# Shaping a minibinder against bacterial cellulose synthase

A phenylalanine on a helix of the target, a cellulose synthase from Gammaproteobacteria, offers its ring to two helices of an 85-residue minibinder. It belongs to a largely hydrophobic site bordered by glutamates, glutamines and an arginine. All structures here are computer models, and their effects on binding are predicted rather than measured.

Target sequence, possibly a single domain: MSNSFGSHLAYFSEQQCGRQWRAFLGALAEELAEQMSDDEIQSFMYVLGRRMGESVQPAEASTLEEMEAAANAIWADWNWGLVRFKDVQTSLEIIHDCAPFRAAFGAAGISWSGALLEGIYSRWFEAFGAGDDLVLRQIEIEEGEVDSYRYRLAHRSLFG

Starting binder: KKKKKKNYDFFFPLSDEEYDEALDFLDDFFELFRSVSDDDDVDDDDVEAFSKVFDIMLRVFFFMSRGRDFESEDDLLDYLESRLQ

Predicted structure:
């Protein structure tokens, strides 16, 4: 019933089973990368992320500060790192640090793992009340950052 | 251009603990896949991507678990379907 995909990923991040558990996920990630295009895998990860975000939601929040704290409560429980929300006039930047995806999927997952959080945050911000004209998209990280993912929530016209 | 050969890494055996955890993971993923497949709001292309991932996951699990509980991928799929009921 509460066997969510996120709970299994959190288990990997904590590395409780060590290298044995990663053997299966590593093999899966390599096979996905060999048999599917990056675009196909990214689409899959996005939809998976939206389903996870629907299944597990932050506590009700009235402000961005409250939502950030609620999201971080989930991330702390899952050991998936932490998130910061940065309000920049015409958009909101979402900066997620210390994500477990390189450890879980290996190098094969670098190009598509960010779509998972894109889906989760998209679903969470919809529940928080973001209107239909706001879209959330992954953006480039700053040079030298590792295990970090950035997203921007803004009006669709700002993405072109 | 350069592709890594990984026949050997792909097929190394699972321990008993790895097997149990991977089977649980596969079972949970199958349930999710069926939920996505039944959702009219999910685009057909996205459902197809889920189906491809499931097929690959099923095959990887079956090869890594050869000689245990399942004689074929169809046996494994039958098991997964029986658990949804």
């Amino acid at each position: 019933m509460s066997n969510s995909f996120g709970s299994h990923l959190a288990y990997f991040s904590e590395q409780q089973c060590g290298r044995q558990w990663r053997a299966f996920l590593g093999a899966l990630a390599e096979e996905l990368a060999e048999q599917m295009s990056d675009d196909e895998i990214q689409s899959f990860m996005y939809v998976l992320g939206r389903r996870m975000g629907e299944s597990v939601q932050p506590a009700e929040a009235s402000t961005l500060e409250e939502m950030e704290a609620a999201a971080n409560a989930i991330w702390a429980d899952w050991n998936w790192g932490l998130v910061r929300f940065k309000d920049v006039q015409t958009s909101l930047e979402i900066i997620h640090d210390c994500a477990p995806f390189r450890a879980a999927f290996g190098a094969a997952g670098i190009s598509w793992s960010g779509a998972l959080l894109e889906g989760i945050y998209s679903r969470w911000f919809e529940a928080f009340g973001a209107g239909d004209d706001l879209v959330l998209r992954q953006i480039e990280i700053e040079e030298g950052e590792v295990d970090s993912y950035r997203y921007r929530l803004a009006h669709r016209s700002l993405f072109g | 251009k350069k592709k890594k050969k990984k026949n050997y890494d792909f097929f190394f055996p699972l321990s008993d603990e790895e097997y149990d955890e991977a089977l649980d993971f596969l079972d949970d993923f199958f349930e999710l896949f069926r939920s996505v497949s039944d959702d009219d709001d999910v685009d057909d292309d996205d459902v197809e991507a889920f189906s491809k991932v499931f097929d690959i996951m099923l095959r990887v699990f079956f090869f890594m678990s050869r000689g245990r509980d399942f004689e074929s991928e169809d046996d494994l799929l039958d098991y997964l379907e029986s658990r949804l009921q």

That phenylalanine is target F24. Binder helix 1 runs past it from target Q20 to R51, while helix 2 also covers target L28, L32, M36, F44 and V47. Each mutant is made from, and compared with, the best design so far, called the reference.

## Mutant 1

What follows from F to M at position 10, in a loop, and E to G at position 18, in helix 1?

Result: The ranking hardly moves, and the starting design remains the reference. Neither side chain at position 10 touches the target steadily. Glycine gives up most of the contact with target Q20, but binder L14 and S15 now lie against that residue, which may compensate.

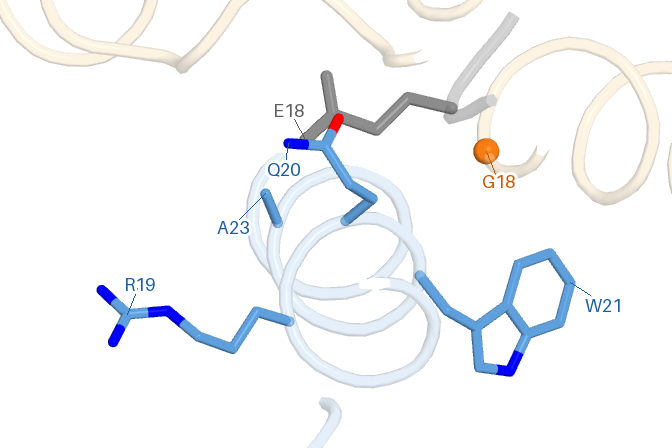
E to G at position 18 near target Q20 and W21, with the old side chain in gray, the new in orange and target residues in blue. Only one of the repeated predictions is pictured each time, with dashes for its possible hydrogen bonds; some don't hold up in repeat predictions, and the text doesn't count them.

## Mutant 2

How does helix 2 take F to W at position 50 with V to A at position 53?

Result: The mutant ranks lower and is set aside. Tryptophan covers target F44, V47 and L48 as phenylalanine did, while alanine keeps target M36 and F44 but no longer reaches L32. Binder S35 also loses its hydrogen bond to target R51. A gap left by alanine or crowding by the larger ring could be responsible.

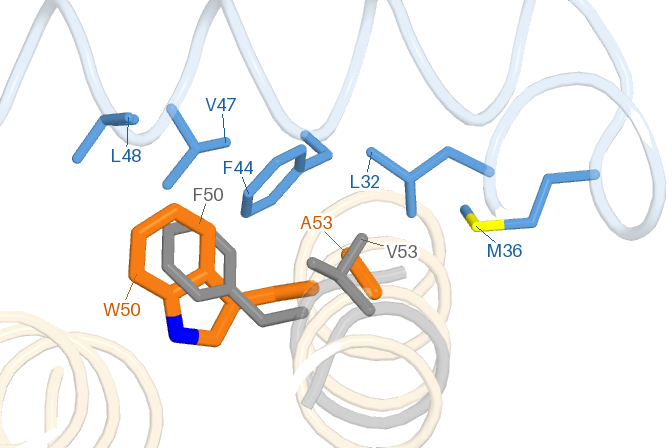
F to W at position 50 and V to A at position 53, facing target L32, M36, F44, V47 and L48.

## Mutant 3

What happens with A to G at position 22, in helix 1, and V to H at position 53?

Result: The pair is predicted to be severely damaging and is dropped. Binder A22 rested on target F24, and binder V53 among target L32, M36 and F44. The mutant cannot be placed reliably, so its contacts are unknown. A bulky, polar histidine may suit that greasy patch poorly, and glycine may loosen the helix.

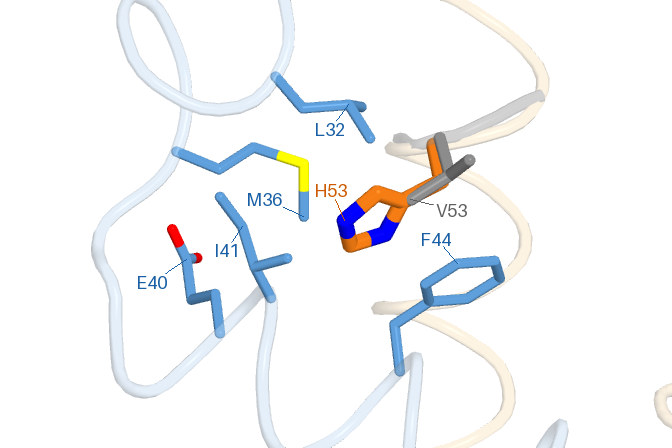
V to H at position 53, laid onto the reference pose beside target L32, M36 and F44.

## Mutant 4

What does E to G at position 18 do alongside E to R at position 21?

Result: These helix 1 replacements are predicted to be tolerated, without gain, so the reference stays. Glycine again only grazes target Q20. Binder E21 lay against target W21, whereas arginine brushes target Y11, C17 and W21. Neither glutamate appears essential at this edge of the site.

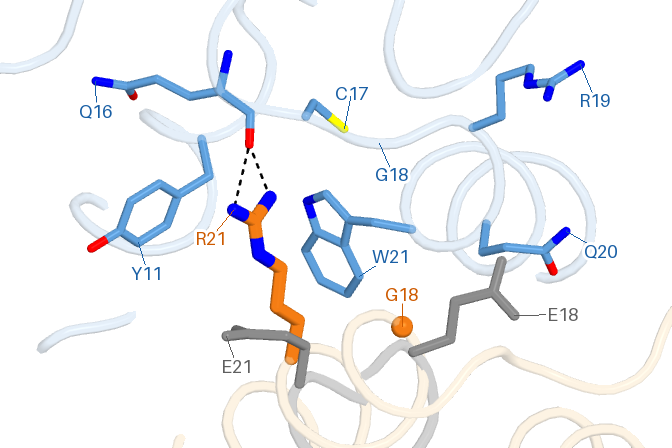
E to R at position 21 and E to G at position 18, near target Y11, C17, Q20 and W21.

## Mutant 5

How do M to Q at position 57 and R to A at position 59 fare in helix 2?

Result: They are predicted to destabilize the complex greatly and are not kept. In the reference, binder M57 presses against target L28, while binder R59 only skims target Q35. No dependable model of the mutant complex emerges. Setting a polar amide against leucine is a plausible cost, although the effect of losing the arginine cannot be separated from it.

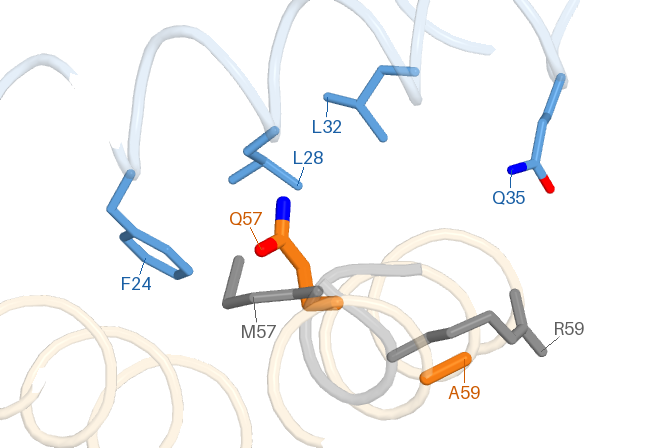
M to Q at position 57 and R to A at position 59, overlaid on the reference pose with target F24, L28, L32 and Q35.

## Mutant 6

What comes of D to I at position 46 and F to Y at position 61, both in helix 2?

Result: The mutant ranks about level with the reference, which is retained. Isoleucine keeps the contact with target V47 and adds target S43. Tyrosine sits on target F24 as phenylalanine did, suggesting that either aromatic ring can serve there.

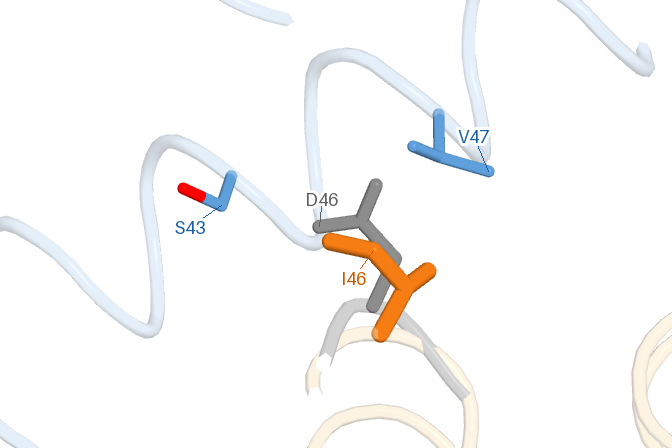
D to I at position 46, next to target S43 and V47.

## Mutant 7

What is the effect of L to F at position 32, in helix 1, with M to E at position 64, in helix 2?

Result: This mutant ranks far lower and is discarded. Binder L32 made only glancing contact with target L48 and R51, and binder M64 covered target A23 and F24. The new binding arrangement is uncertain. Glutamate would put a charge against nonpolar groups, and the added ring might not fit.

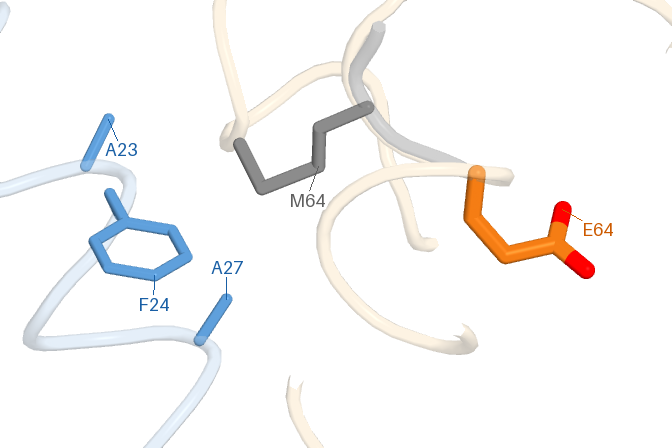
M to E at position 64, placed on the reference pose by target A23, F24 and A27.

## Mutant 8

How does helix 1 respond to F to E at position 25 and L to A at position 32?

Result: Heavy damage is predicted, and the reference stands. Binder F25 nestled among target F5, H8, W21, F24 and L25, whereas binder L32 was peripheral. With no trustworthy placement of the mutant, the cause is inferred: exchanging a well-surrounded ring for a carboxylate probably sacrifices packing and shields a charge from water. The alanine may contribute too.

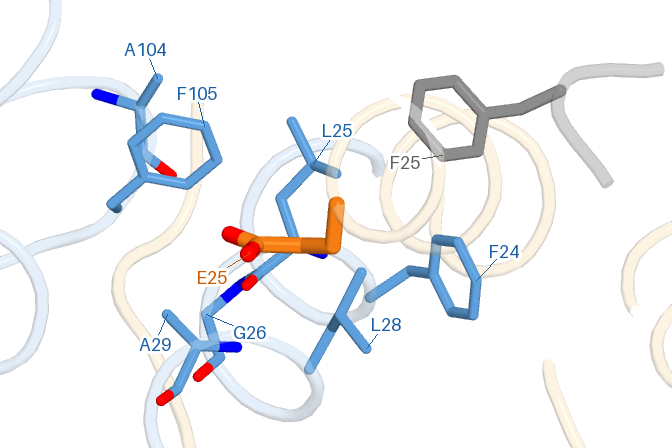
F to E at position 25, superimposed on the reference pose near target F24, L25 and L28.

## Mutant 9

What about K to D at position 6, in a loop, and V to D at position 36, in helix 1?

Result: The replacements are predicted to destabilize the complex sharply, and neither is kept. Binder K6 formed a salt bridge with target E34, and binder V36 leaned on target R51. The mutant has no reliable pose. Aspartate at position 6 could repel target E34, while aspartate at position 36 removes nonpolar surface and adds charge beside an already acidic stretch of the binder.

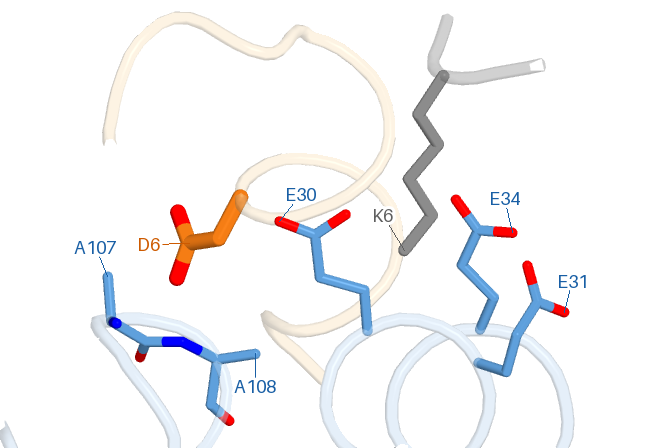
K to D at position 6, laid onto the reference pose near target E30, E31 and E34.

## Mutant 10

Where do K to R at position 52 and M to A at position 64, both in helix 2, leave the design?

Result: It ranks lower, so the reference is unchanged. Arginine preserves the contact with target M36 and the salt bridge to target E40, and adds a hydrogen bond to the backbone of target Q35. Alanine loses target A23 and scarcely reaches F24, which also loses contact with binder F25. Uncovering that ring may outweigh anything arginine offers.

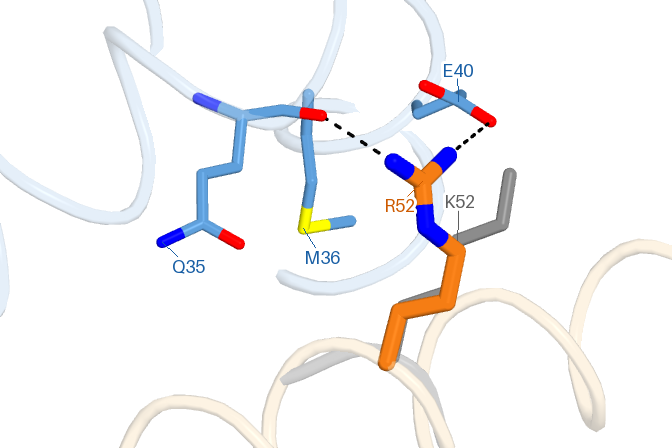
K to R at position 52, with target Q35, M36 and E40.

## Mutant 11

What changes with E to I at position 18 and D to N at position 28, in helix 1?

Result: The pair is predicted to be roughly neutral and is not adopted. Isoleucine lies against target Q20 as glutamate did, and binder S15 gains a backbone hydrogen bond to that residue. Position 28 stays marginal, grazing target H8 and now M1. These acidic groups seem to matter little.

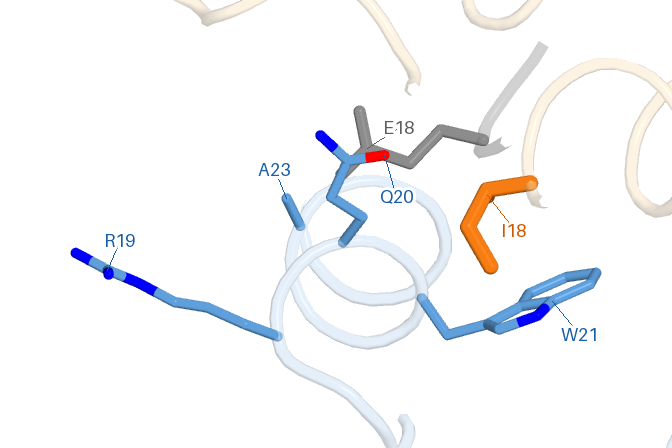
E to I at position 18, beside target R19, Q20 and W21.

## Mutant 12

How do A to V at position 22 and V to I at position 53 affect the complex?

Result: They are predicted to destabilize it and are left behind. Valine adds target W21 to the existing F24 contact, and isoleucine retains target L32, M36 and F44. The contacts do not explain the decline, though one or both positions may have little room for extra bulk.

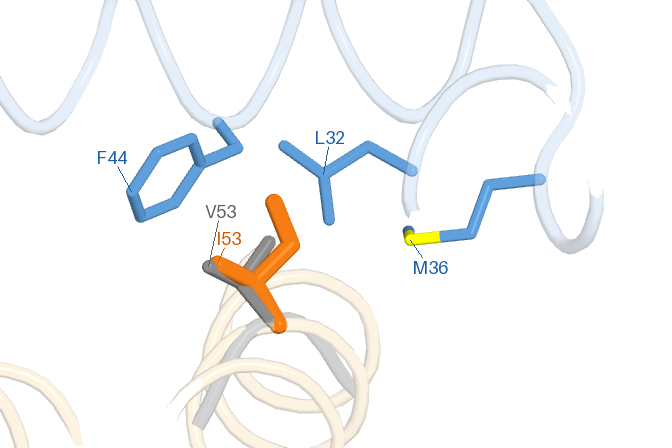
V to I at position 53, among target L32, M36 and F44.

## Mutant 13

What does L to A at position 32 bring when paired with M to F at position 64?

Result: The combination is predicted to be damaging, and the reference holds. Alanine loses the light contact with target L48 and R51. Phenylalanine keeps target A23 and F24 and also reaches A27. Flexible methionine may fit better than a rigid ring, or binder L32 may matter more than its contacts suggest.

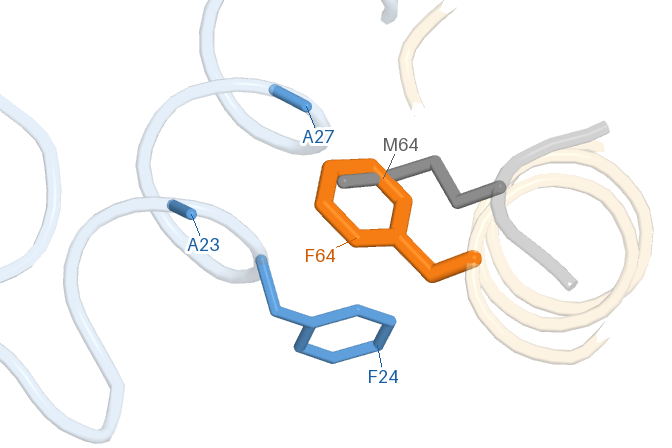
M to F at position 64, facing target A23, F24 and A27.

## Mutant 14

How does D to A at position 38, at the end of helix 1, combine with K to R at position 52?

Result: The pair is predicted to stabilize the complex, and this mutant becomes the reference. Arginine again adds a hydrogen bond to the backbone of target Q35 while keeping target M36 and E40. Position 38 has no steady target contact before or after, but alanine may favor the helix and ease repulsion among neighboring aspartates. Neither replacement is tested alone, although the outcome casts suspicion on the alanine in mutant 10.

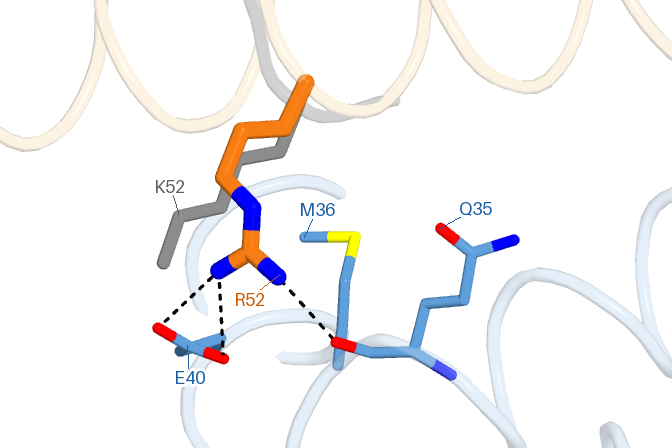
K to R at position 52, alongside target Q35, M36 and E40.

## Mutant 15

What follows from F to M at position 29, in helix 1, and F to G at position 61, in helix 2?

Result: The mutant ranks far below the new reference and is dropped. Methionine maintains the contact with target F44, but glycine leaves almost nothing against target F24. Contacts also vanish between binder A22 and target F24, and between binder F25 and target L25. Since tyrosine is tolerated at position 61, losing that ring is the likelier cause, though methionine may share the blame.

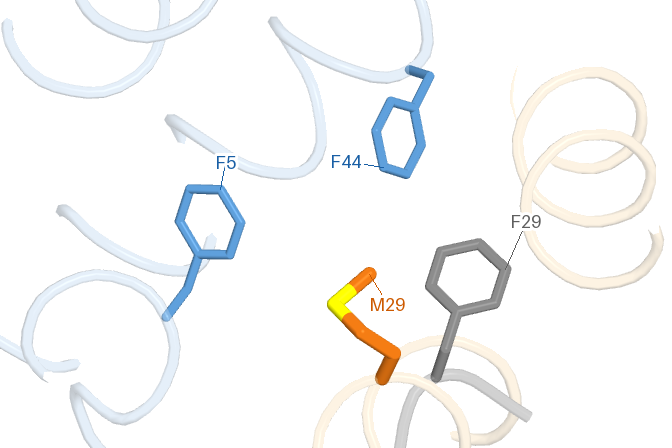
F to M at position 29, near target F5 and F44.

## Mutant 16

What happens when helix 1 carries E to Q at position 18 and S to W at position 35?

Result: The design ranks lower and is not carried forward. Glutamine has no steady hold on target Q20. Tryptophan lies against target M1, giving up serine's hydrogen bond to target R51, and binder F25 loses target W21. Position 18 accepts other replacements, which points tentatively to the tryptophan.

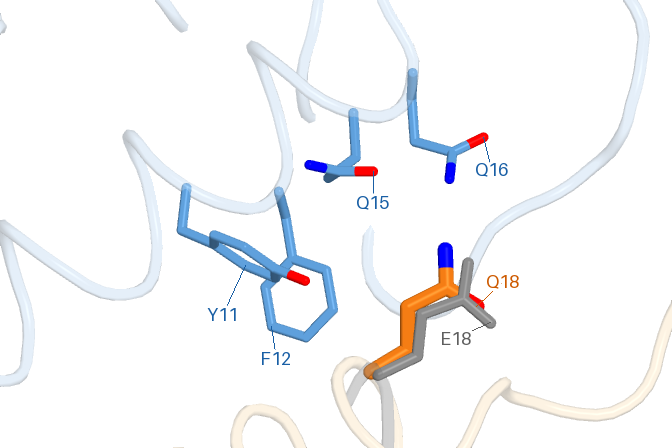
E to Q at position 18, with the old binder laid onto the new pose near target Y11, F12, Q15 and Q16.

## Mutant 17

How do K to L at position 3, in a loop, and A to L at position 49, in helix 2, fare?

Result: Together they are predicted to be advantageous, and both are kept. In the reference, binder A49 only skims target M36 and F44, whereas leucine settles against target E40, S43 and F44. Position 3 goes from no steady contact to brushing target E31 and Q35. Fuller packing at position 49 plausibly drives the gain, which comes even though binder R52 loses its hydrogen bond to target Q35, but the two leucines are not tested separately.

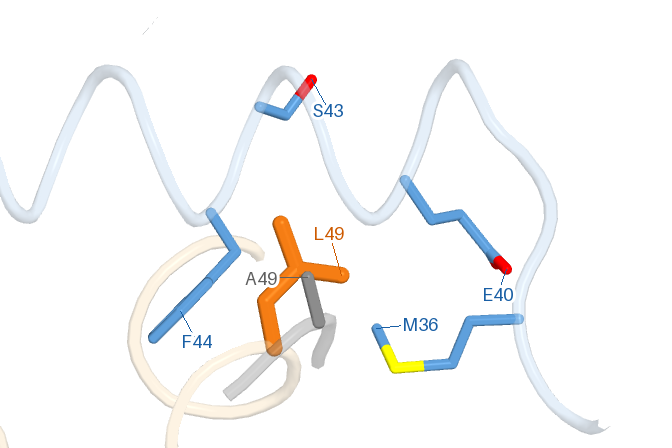
A to L at position 49, with target M36, E40, S43 and F44.

## The final design

Mutant 17 is the best design overall and ranks far higher than the start. It carries K to L at position 3, D to A at position 38, A to L at position 49 and K to R at position 52.

Final binder: KKLKKKNYDFFFPLSDEEYDEALDFLDDFFELFRSVSADDDVDDDDVELFSRVFDIMLRVFFFMSRGRDFESEDDLLDYLESRLQ

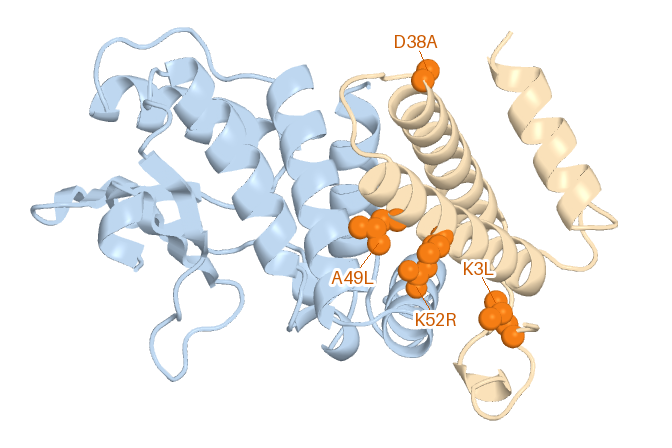
The final complex, with the target in pale blue, the binder in pale orange and side chains that differ from the start as orange spheres.

## What this target wants from a binder

The predictions favor a well-fitted hydrophobic face. Binder A22, F25, V60, F61 and M64 surround target F24, and binder M57 meets target L28. Binder F29, L49, F50 and V53 gather around target F44, with binder I56 over target L32 and M36. Because replacements come in pairs, individual preferences are inferred: aromatic rings at positions 25 and 61, phenylalanine at 50, methionine at 57 and 64, alanine at 22, valine at 53 and leucine at 49.

At the rim, the favored design pairs binder R52 with target E40, and binder S35, V36 and D39 with target R51. It also has alanine at position 38, off the interface, and leucine at position 3. Binder positions 10, 18, 21, 28 and 46 appear permissive.

The predictions disfavor polar or charged groups in the hydrophobic face, smaller side chains that uncover target F24, and the pair of aspartates at positions 6 and 36. Added bulk appears welcome at position 49, but the mutants that enlarge position 22, 35, 50, 53 or 64 all rank lower.